Our target is an OmpH family outer membrane protein.

Target sequence: MRTRLWLALFAAAPLLATGCARHHSQIAVVNVASLEQSWPKFQNYANQLQANFVAIRDSKLKPDEKRRQFAQLSQQSLRWQNEVSNDVRGAVQNIASQRNYQIVVTRQGVAFGGEDITDDVKAALKIPLTSPSPGSTK

Starting nanobody, numbered sequentially along its chain: QVQLVESGGGLVQPGGRLRLSCAASGFISSIGLMQWYRQSPGTERELVAAILLTGGVTDYGDSVKGRFTISRDNAKTTVYLEMNSLKPEDTATYYCSALDGENQYWGRGTQVTVSS

Predicted complex (target, then binder):
């Protein structure tokens, strides 16, 4: 009976176990809707846009003046969206660099898999991890 | 230059549903407000729904509130009008509009007919 053949068989098994020991995705996923729901800066921008839209809609301005006011509101909406999109992109880039993600995608584009970094993005942007909701206690 | 193309109109029974689409092309990254208007023969165009880019802020005409929903896709290149509980008085040509700086752009329109 040769004990060396038995030892060789056991040595091969550890290499297979290391290949399955841990999932570490090179893909991260961000839930953008969750960011927007919890983000006070984003909510403030949305509230101001709503109030300004209603003010223009209900005004007695002539049609051409109303159109110009809506155009200014359109430009403000674009500027604020670009600002918040750049904030998210910066946070995502920093997290991806720190953790060596190759690709970061939104949740809506993913059937399953990837590491969810939404809470890490919230932390980087100082967004509360729980959404304030209308009519709830502070 | 912004180009707008509406689709999804048609003939539907009262109480029915339709989904209109408005595909935007050109300088779409400069558009912060998109709107749906409608017009029946012999009337002025009326604002039906509007959506702002930031926050998905929406507004509706009183006659469609609770029945119509405006939305846009994740790429922000297509705007939708989901129309539920359609009534004969919703019969009109529906126009998509976009405001780009000082200019207002219009699509060619799509016909919606609600009839028995």
């Amino acid at each position: 009976m040769r004990t060396r053949l038995w030892l060789a068989l056991f040595a091969a098994a550890p290499l297979l176990a290391t290949g399955c020991a841990r999932h570490h995705s090179q893909i991260a996923v961000v839930n953008v809707a969750s960011l927007e729901q919890s983000w006070p800066k984003f909510q403030n921008y949305a509230n101001q846009l709503q109030a300004n839209f209603v003010a223009i809609r209900d005004s007695k301005l002539k049609p051409d003046e109303k159109r110009r006011q809506f155009a200014q509101l359109s430009q403000q909406s674009l500027r604020w969206q670009n600002e918040v999109s750049n904030d998210v992109r910066g946070a995502v880039q920093n997290i991806a660099s720190q953790r060596n993600y190759q690709i970061v995608v939104t949740r809506q584009g993913v059937a399953f898999g990837g590491e969810d970094i939404t809470d890490d993005v919230k932390a980087a942007l100082k967004i509360p991890l729980t959404s304030p909701s209308p009519g709830s206690t502070k | 230059q912004v180009q707008l193309v509406e689709s999804g109109g048609g003939l539907v029974q009262p109480g029915g549903r339709l989904r209109l689409s408005c595909a935007a092309s050109g300088f779409i990254s400069s558009i912060g407000l998109m709107q749906w208007y409608r017009q029946s023969p012999g009337t002025e165009r009326e604002l039906v729904a509007a959506i702002l880019l930031t926050g998905g802020v929406t507004d509706y005409g009183d006659s469609v509130k609770g029945r119509f929903t405006i939305s846009r896709d994740n790429a922000k290149t297509t705007v939708y009008l989901e129309m539920n509980s359609l009534k004969p008085e919703d019969t009109a040509t529906y126009y998509c509009s976009a405001l780009d700086g000082e200019n207002q752009y219009w699509g060619r329109g799509t016909q919606v007919t609600v009839s028995s």

Every structure and every shift in binding here comes from computation, not from measurement.

## Design 1: positions 57 and 99

Let's begin with two binder edits, valine 57 to leucine in CDR2 and leucine 99 to methionine in CDR3. Val57 rests on the target's Ala46 and Gln50. Leu99 lies against target Phe70 and Ala71, and its backbone hydrogen-bonds to Ser74.

The pair ranks worse than the starting nanobody, which remains the current lead. The variant cannot be placed reliably on the target, and we can't tell which edit is responsible.

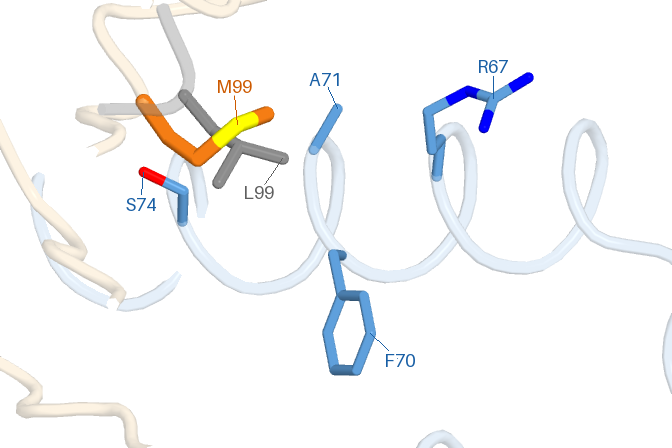
Leucine 99 to methionine, with the old side chain gray, the new one orange, and target Arg67, Phe70, Ala71 and Ser74 blue. Dashes in these pictures mark polar contacts in a single prediction; only those that persist from model to model count as bonds in the text.

## Design 2: positions 30 and 32

In CDR1 we have serine 30 to valine and glycine 32 to tyrosine. Ser30 only grazes target Leu78, while the backbone of Gly32 hydrogen-bonds to target Ser74 and Ser77.

This design scores far below the current lead. There is no dependable model of the complex. A tyrosine may not fit where the backbone comes so close to the target helix, though the valine could also contribute.

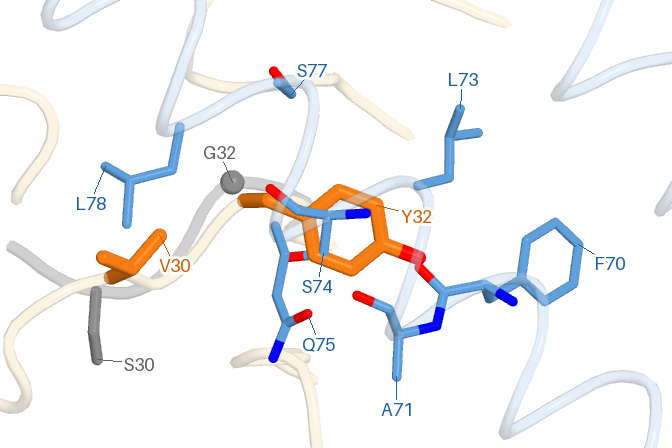
Glycine 32 to tyrosine and serine 30 to valine, overlaid on the earlier pose near target Ser74, Ser77 and Leu78.

## Design 3: position 104

Next comes glutamine 104 to alanine, shortening a CDR3 side chain that leans on target Arg67.

The ranking hardly moves, and the edit is not kept. Alanine only brushes Arg67, and binder Glu102 loses its backbone hydrogen bond to that arginine, so these contacts seem to matter little.

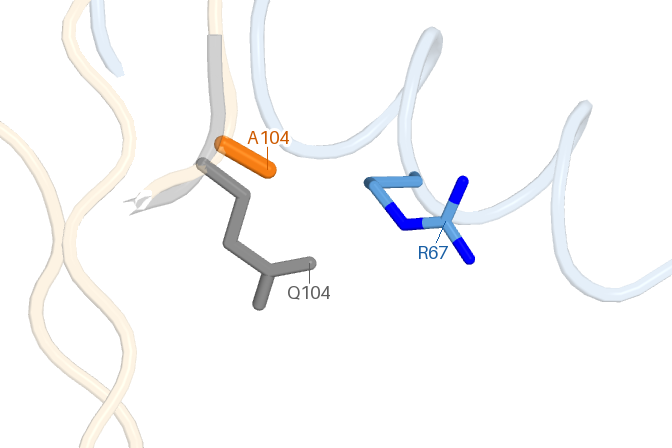
Glutamine 104 to alanine, beside target Arg67.

## Design 4: positions 33 and 99

Now take leucine 33 to threonine in CDR1, with leucine 99 to isoleucine. Leu33 nestles against target Phe53, Phe70 and Ser74, and Leu99 against Phe70 and Ala71. Both leucines hydrogen-bond to Ser74 through their backbones.

The calculation strongly disfavors the pair, and it yields no trustworthy pose. Both replacements branch close to the backbone, and threonine adds polarity, so either could fit poorly against these aromatic rings.

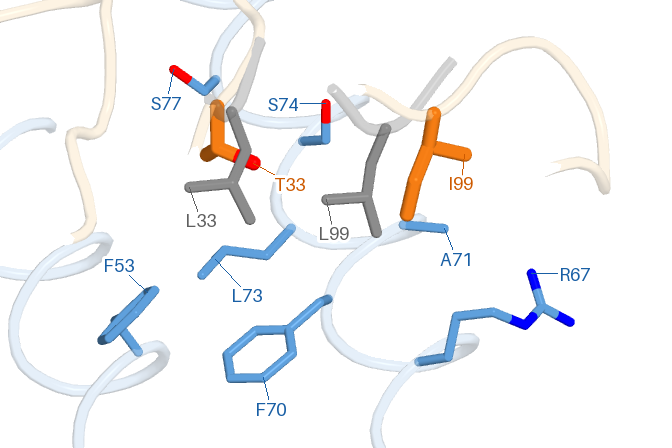
Leucine 33 to threonine and leucine 99 to isoleucine, overlaid on the earlier pose near target Phe53, Phe70, Ala71 and Ser74.

## Design 5: position 101

Here the edit is glycine 101 to asparagine, in CDR3. The glycine makes only glancing contact with target Ala71 and Gln75.

This is predicted to strengthen binding greatly, and the design becomes the current lead. Asn101 now lies against Gln75. A polar side chain plausibly suits that polar neighbor, and replacing a flexible glycine may also steady the loop, since the new contact alone seems modest for so large a gain.

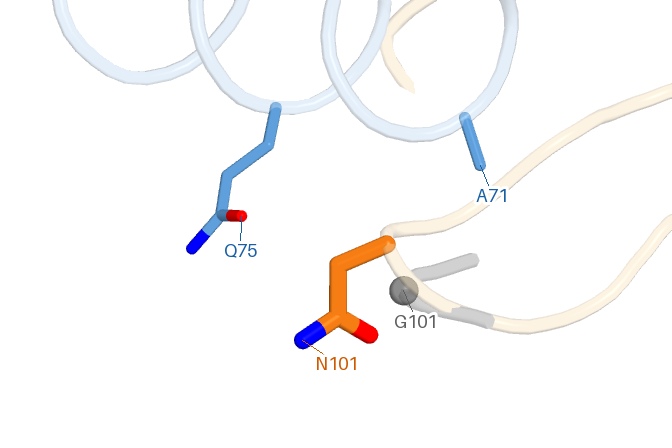
Glycine 101 to asparagine, with target Ala71 and Gln75.

## Design 6: position 29

Back in CDR1, consider serine 29 to proline. The serine scarcely reaches target Leu78.

The edit is expected to hurt, so serine stays. Proline meets target Val84 and Ser85, but the binder shifts, and its Thr54 loses a hydrogen bond to target Ser77. Perhaps the rigid ring reshapes the loop at a cost to the overall fit.

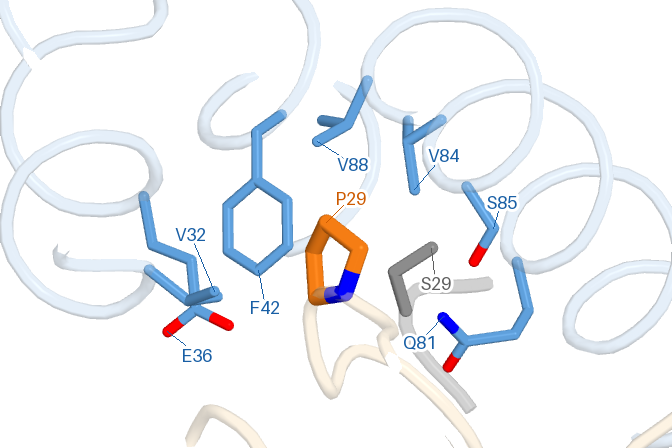
Serine 29 to proline, with the old binder overlaid on the new pose near target Gln81, Val84 and Ser85.

## Design 7: position 99

What about leucine 99 to glutamine? Remember that this leucine covers target Phe70 and Ala71.

It ranks far worse than the current lead. Glutamine keeps the Ala71 contact and the backbone bond to target Ser74, and even adds a hydrogen bond to the backbone of target Arg67. But it lets go of Phe70, which suggests that a polar bond cannot replace hydrophobic packing here.

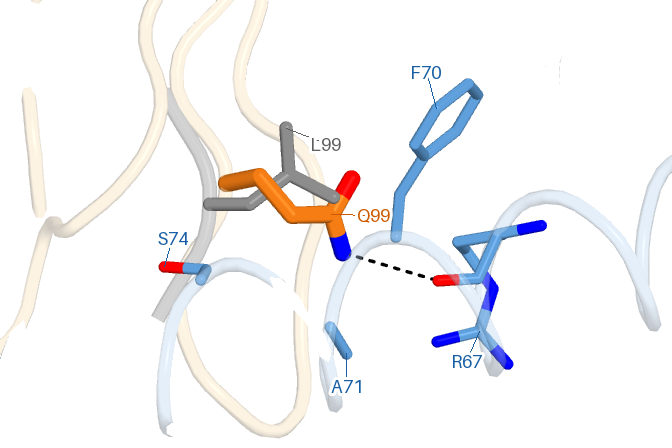
Leucine 99 to glutamine, among target Arg67, Phe70, Ala71 and Ser74.

## Design 8: position 30

Serine 30 to alanine removes a hydroxyl from a CDR1 residue that skims target Ser74 and Leu78.

Predicted binding is essentially unchanged, and the current lead stands. Alanine makes the same faint contacts, so the hydroxyl probably contributes little.

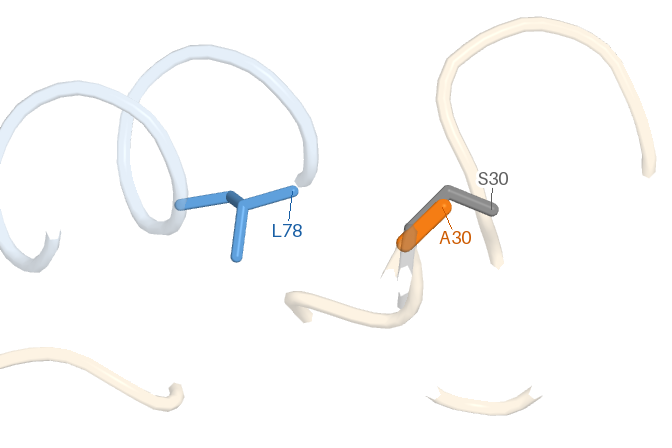
Serine 30 to alanine, near target Leu78.

## Design 9: position 55

We move to CDR2 for glycine 55 to phenylalanine. The glycine is just within reach of target Phe42 and Gln81.

This design scores above the current lead and takes its place. The ring contacts target Phe42, Tyr45, Ala46, Leu49, Trp80 and Gln81, and binder Thr54 settles against Gln81. In exchange, binder Leu52 leaves target Phe53 and Leu73, and binder Leu53 loses its backbone bond to target Ser77. Filling this largely hydrophobic pocket apparently outweighs those losses.

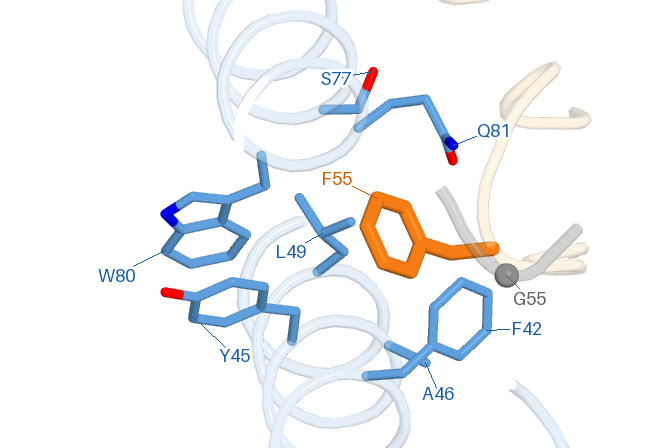
Glycine 55 to phenylalanine, with target Phe42, Tyr45, Leu49 and Trp80.

## Design 10: positions 33 and 55

This time we have leucine 33 to valine and phenylalanine 55 to leucine. Leu33 sits on target Phe53, Phe70 and Ser74, and Phe55 occupies the pocket we just saw.

Together they are predicted to weaken binding sharply, so neither is kept. The binder's placement is uncertain. Both side chains get smaller and may leave hydrophobic surface uncovered, but we can't separate their effects.

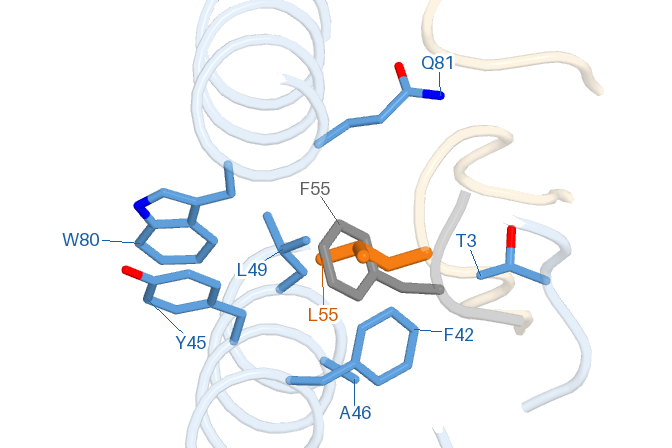
Phenylalanine 55 to leucine, near target Phe42, Tyr45, Leu49 and Trp80.

## Design 11: position 54

Next door in CDR2 is threonine 54 to asparagine. In the current lead, the threonine rests against target Gln81.

The two designs rank about level, and the current lead is retained. Asparagine makes the same contact, so either small polar residue seems to serve.

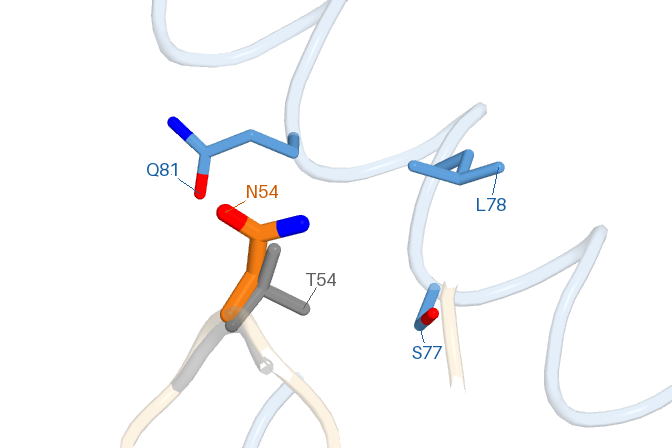
Threonine 54 to asparagine, with target Ser77, Leu78 and Gln81.

## Design 12: positions 32 and 55

Now pair glycine 32 to arginine with phenylalanine 55 to tyrosine. Gly32 bonds through its backbone to target Ser74, and Phe55 fills the pocket around target Tyr45 and Trp80.

The result falls far below the current lead. Tyrosine keeps the pocket contacts and adds target Ser77, to which binder Thr54 gains a hydrogen bond. Arginine presses on target Ser74 and Leu78, but the backbone bonds from binder positions 32 and 33 to Ser74 disappear. Binder Leu33 also loses its packing on Ser74, and binder Leu52 leaves target Leu49. Crowding by arginine is a reasonable guess, though burying the tyrosine hydroxyl could also be costly.

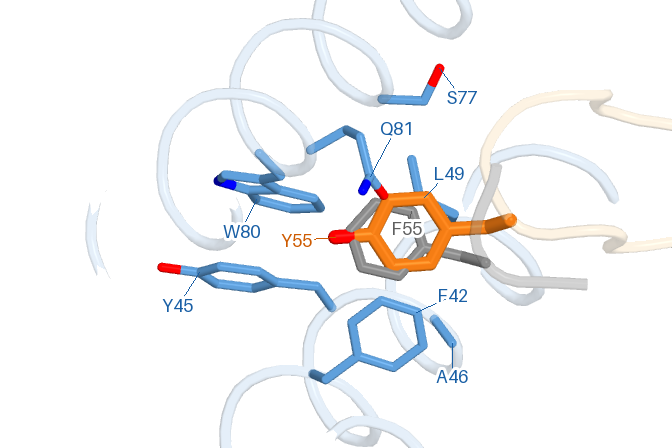
Phenylalanine 55 to tyrosine, among target Phe42, Tyr45, Ser77 and Trp80.

## Design 13: positions 55 and 99

Here we have phenylalanine 55 to tryptophan and leucine 99 to tyrosine. Phe55 lies in its pocket by target Trp80, and Leu99 on target Phe70 and Ala71.

The calculation shows no real preference, and the current lead stays. Tryptophan keeps most pocket contacts, trading target Gln81 for Ser77 and bonding to that serine's backbone. Tyrosine keeps leucine's contacts and reaches target Arg67, while binder Glu102 loses its bond there. Both sites appear to accept larger rings, although a gain at one could hide a loss at the other.

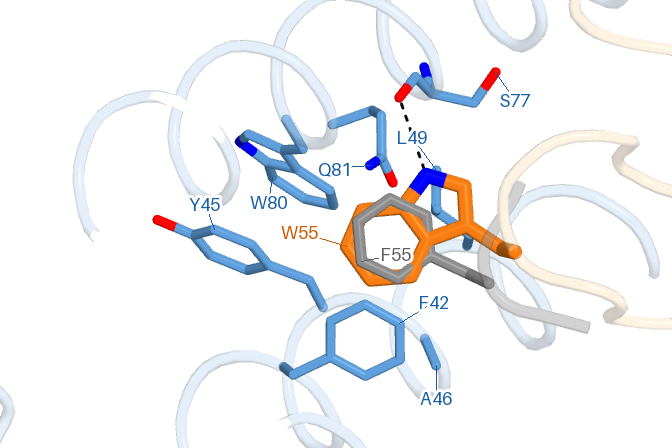
Phenylalanine 55 to tryptophan, with target Phe42, Tyr45, Ser77 and Trp80.

## Design 14: position 57

Valine 57 to serine puts a hydroxyl where CDR2 touches target Ala46, Leu49 and Gln50.

This is expected neither to help nor to hurt, so valine remains. Serine gives up Leu49, keeps Gln50 and hydrogen-bonds to the backbone of Ala46. Binder Thr54 also gains contact with target Ser77 and Leu78, including a hydrogen bond to Ser77. These gains may simply balance the lost packing.

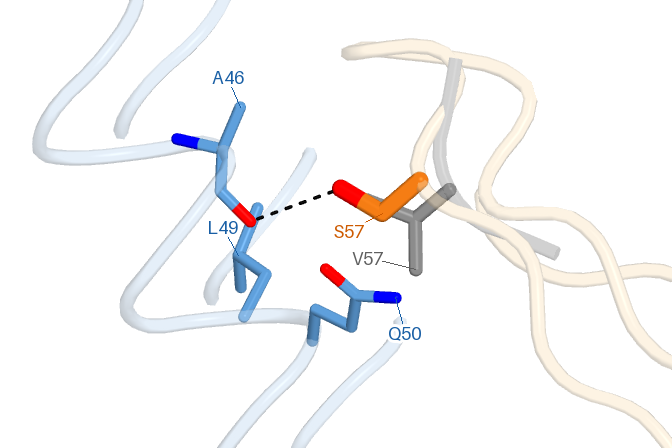
Valine 57 to serine, beside target Ala46, Leu49 and Gln50.

## Design 15: positions 55 and 102

Consider phenylalanine 55 to serine, together with glutamate 102 to tyrosine in CDR3. Phe55 contacts the target's aromatic pocket, and the backbone of Glu102 bonds to target Arg67.

The pair is heavily disfavored by the calculation. We have no reliable structure to inspect. Emptying the pocket is a likely cost, but Tyr102 may share the responsibility.

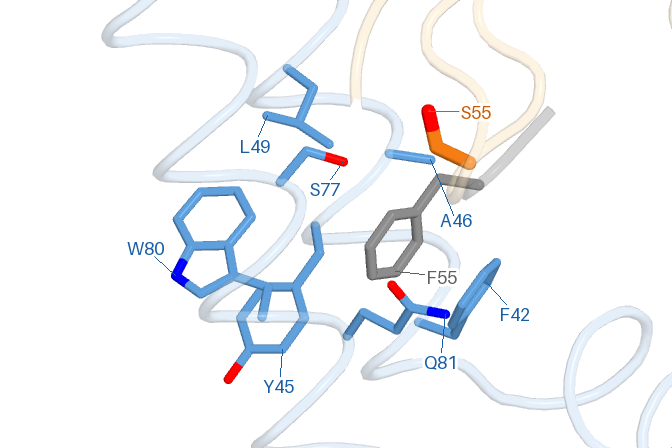
Phenylalanine 55 to serine, near target Phe42, Tyr45, Leu49 and Trp80.

## Design 16: position 33

Leucine 33 to isoleucine moves the branch of a side chain that meets target Phe53, Phe70 and Ser74.

It ranks worse, and leucine stays. Isoleucine loses Phe70 and the backbone bond to Ser74. Binder Leu99 and Glu102 lose their backbone bonds too, although binder Thr54 gains a hydrogen bond to target Ser77. With size unchanged, shape seems to be what matters, consistent with the losses in designs carrying threonine or valine here.

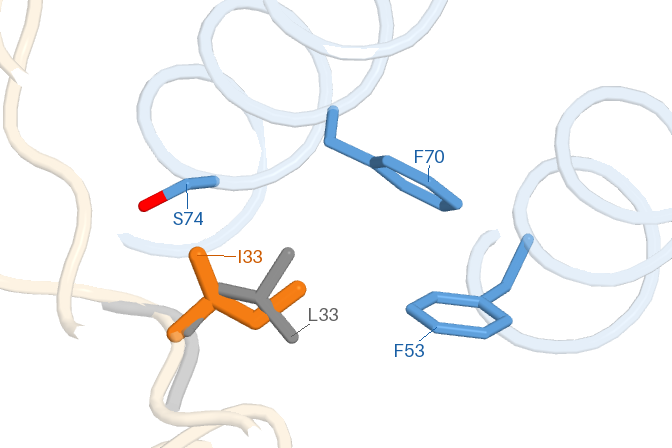
Leucine 33 to isoleucine, with target Phe53, Phe70 and Ser74.

## Design 17: positions 54 and 99

Now threonine 54 to asparagine comes with leucine 99 to phenylalanine. Thr54 touches target Gln81, and Leu99 touches target Phe70 and Ala71, with its backbone bonded to Ser74.

The calculation favors this design, and both edits enter the current lead. Asn54 stays on Gln81, while Phe99 keeps leucine's contacts and extends to target Arg67. Binder Tyr60 loses a backbone bond to target Arg57. Because Asn54 alone makes little difference, the gain probably comes from Phe99 covering more of the helix.

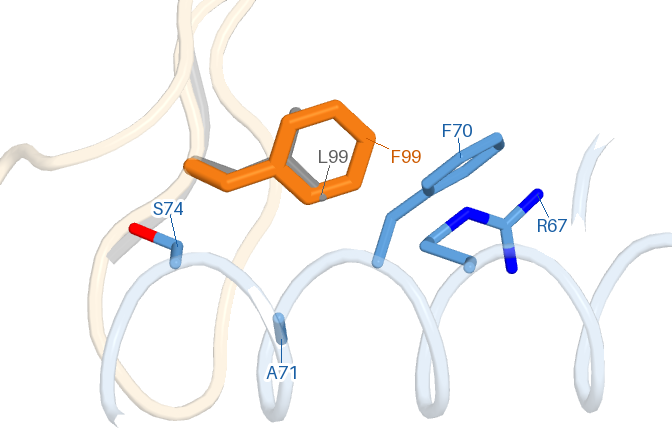
Leucine 99 to phenylalanine, among target Arg67, Phe70, Ala71 and Ser74.

## What the target asks for

That design is the best overall and ranks far better than the start. It carries Asn54, Phe55, Phe99 and Asn101.

Final sequence: QVQLVESGGGLVQPGGRLRLSCAASGFISSIGLMQWYRQSPGTERELVAAILLNFGVTDYGDSVKGRFTISRDNAKTTVYLEMNSLKPEDTATYYCSAFDNENQYWGRGTQVTVSS

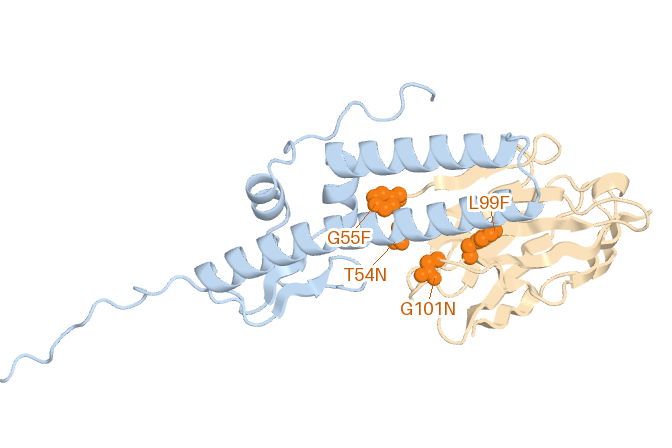
The whole final complex, with the target pale blue, the binder pale orange, and side chains that differ from the start as orange spheres.

So what do the predictions favor? They favor phenylalanine at binder position 55, filling the pocket lined by target Phe42, Tyr45, Leu49 and Trp80, and apparently another at 99, against target Arg67, Phe70 and Ala71. They prefer leucine at 33, spanning target Phe53 and Phe70, and strongly prefer asparagine over glycine at 101, beside target Gln75. The model also retains the backbone bond from binder Gly32 to target Ser74, and an untested salt bridge from binder Asp59 to target Arg57. Binder positions 30, 54, 57 and 104 each tolerate a modest edit.

The predictions argue against glutamine at binder position 99, proline at 29, and branching close to the backbone at 33. Bulk at 32 and smaller side chains at 55 also look risky, though that evidence comes from paired edits. On these helices, the calculation tends to reward well-fitted side-chain packing more than extra hydrogen bonds.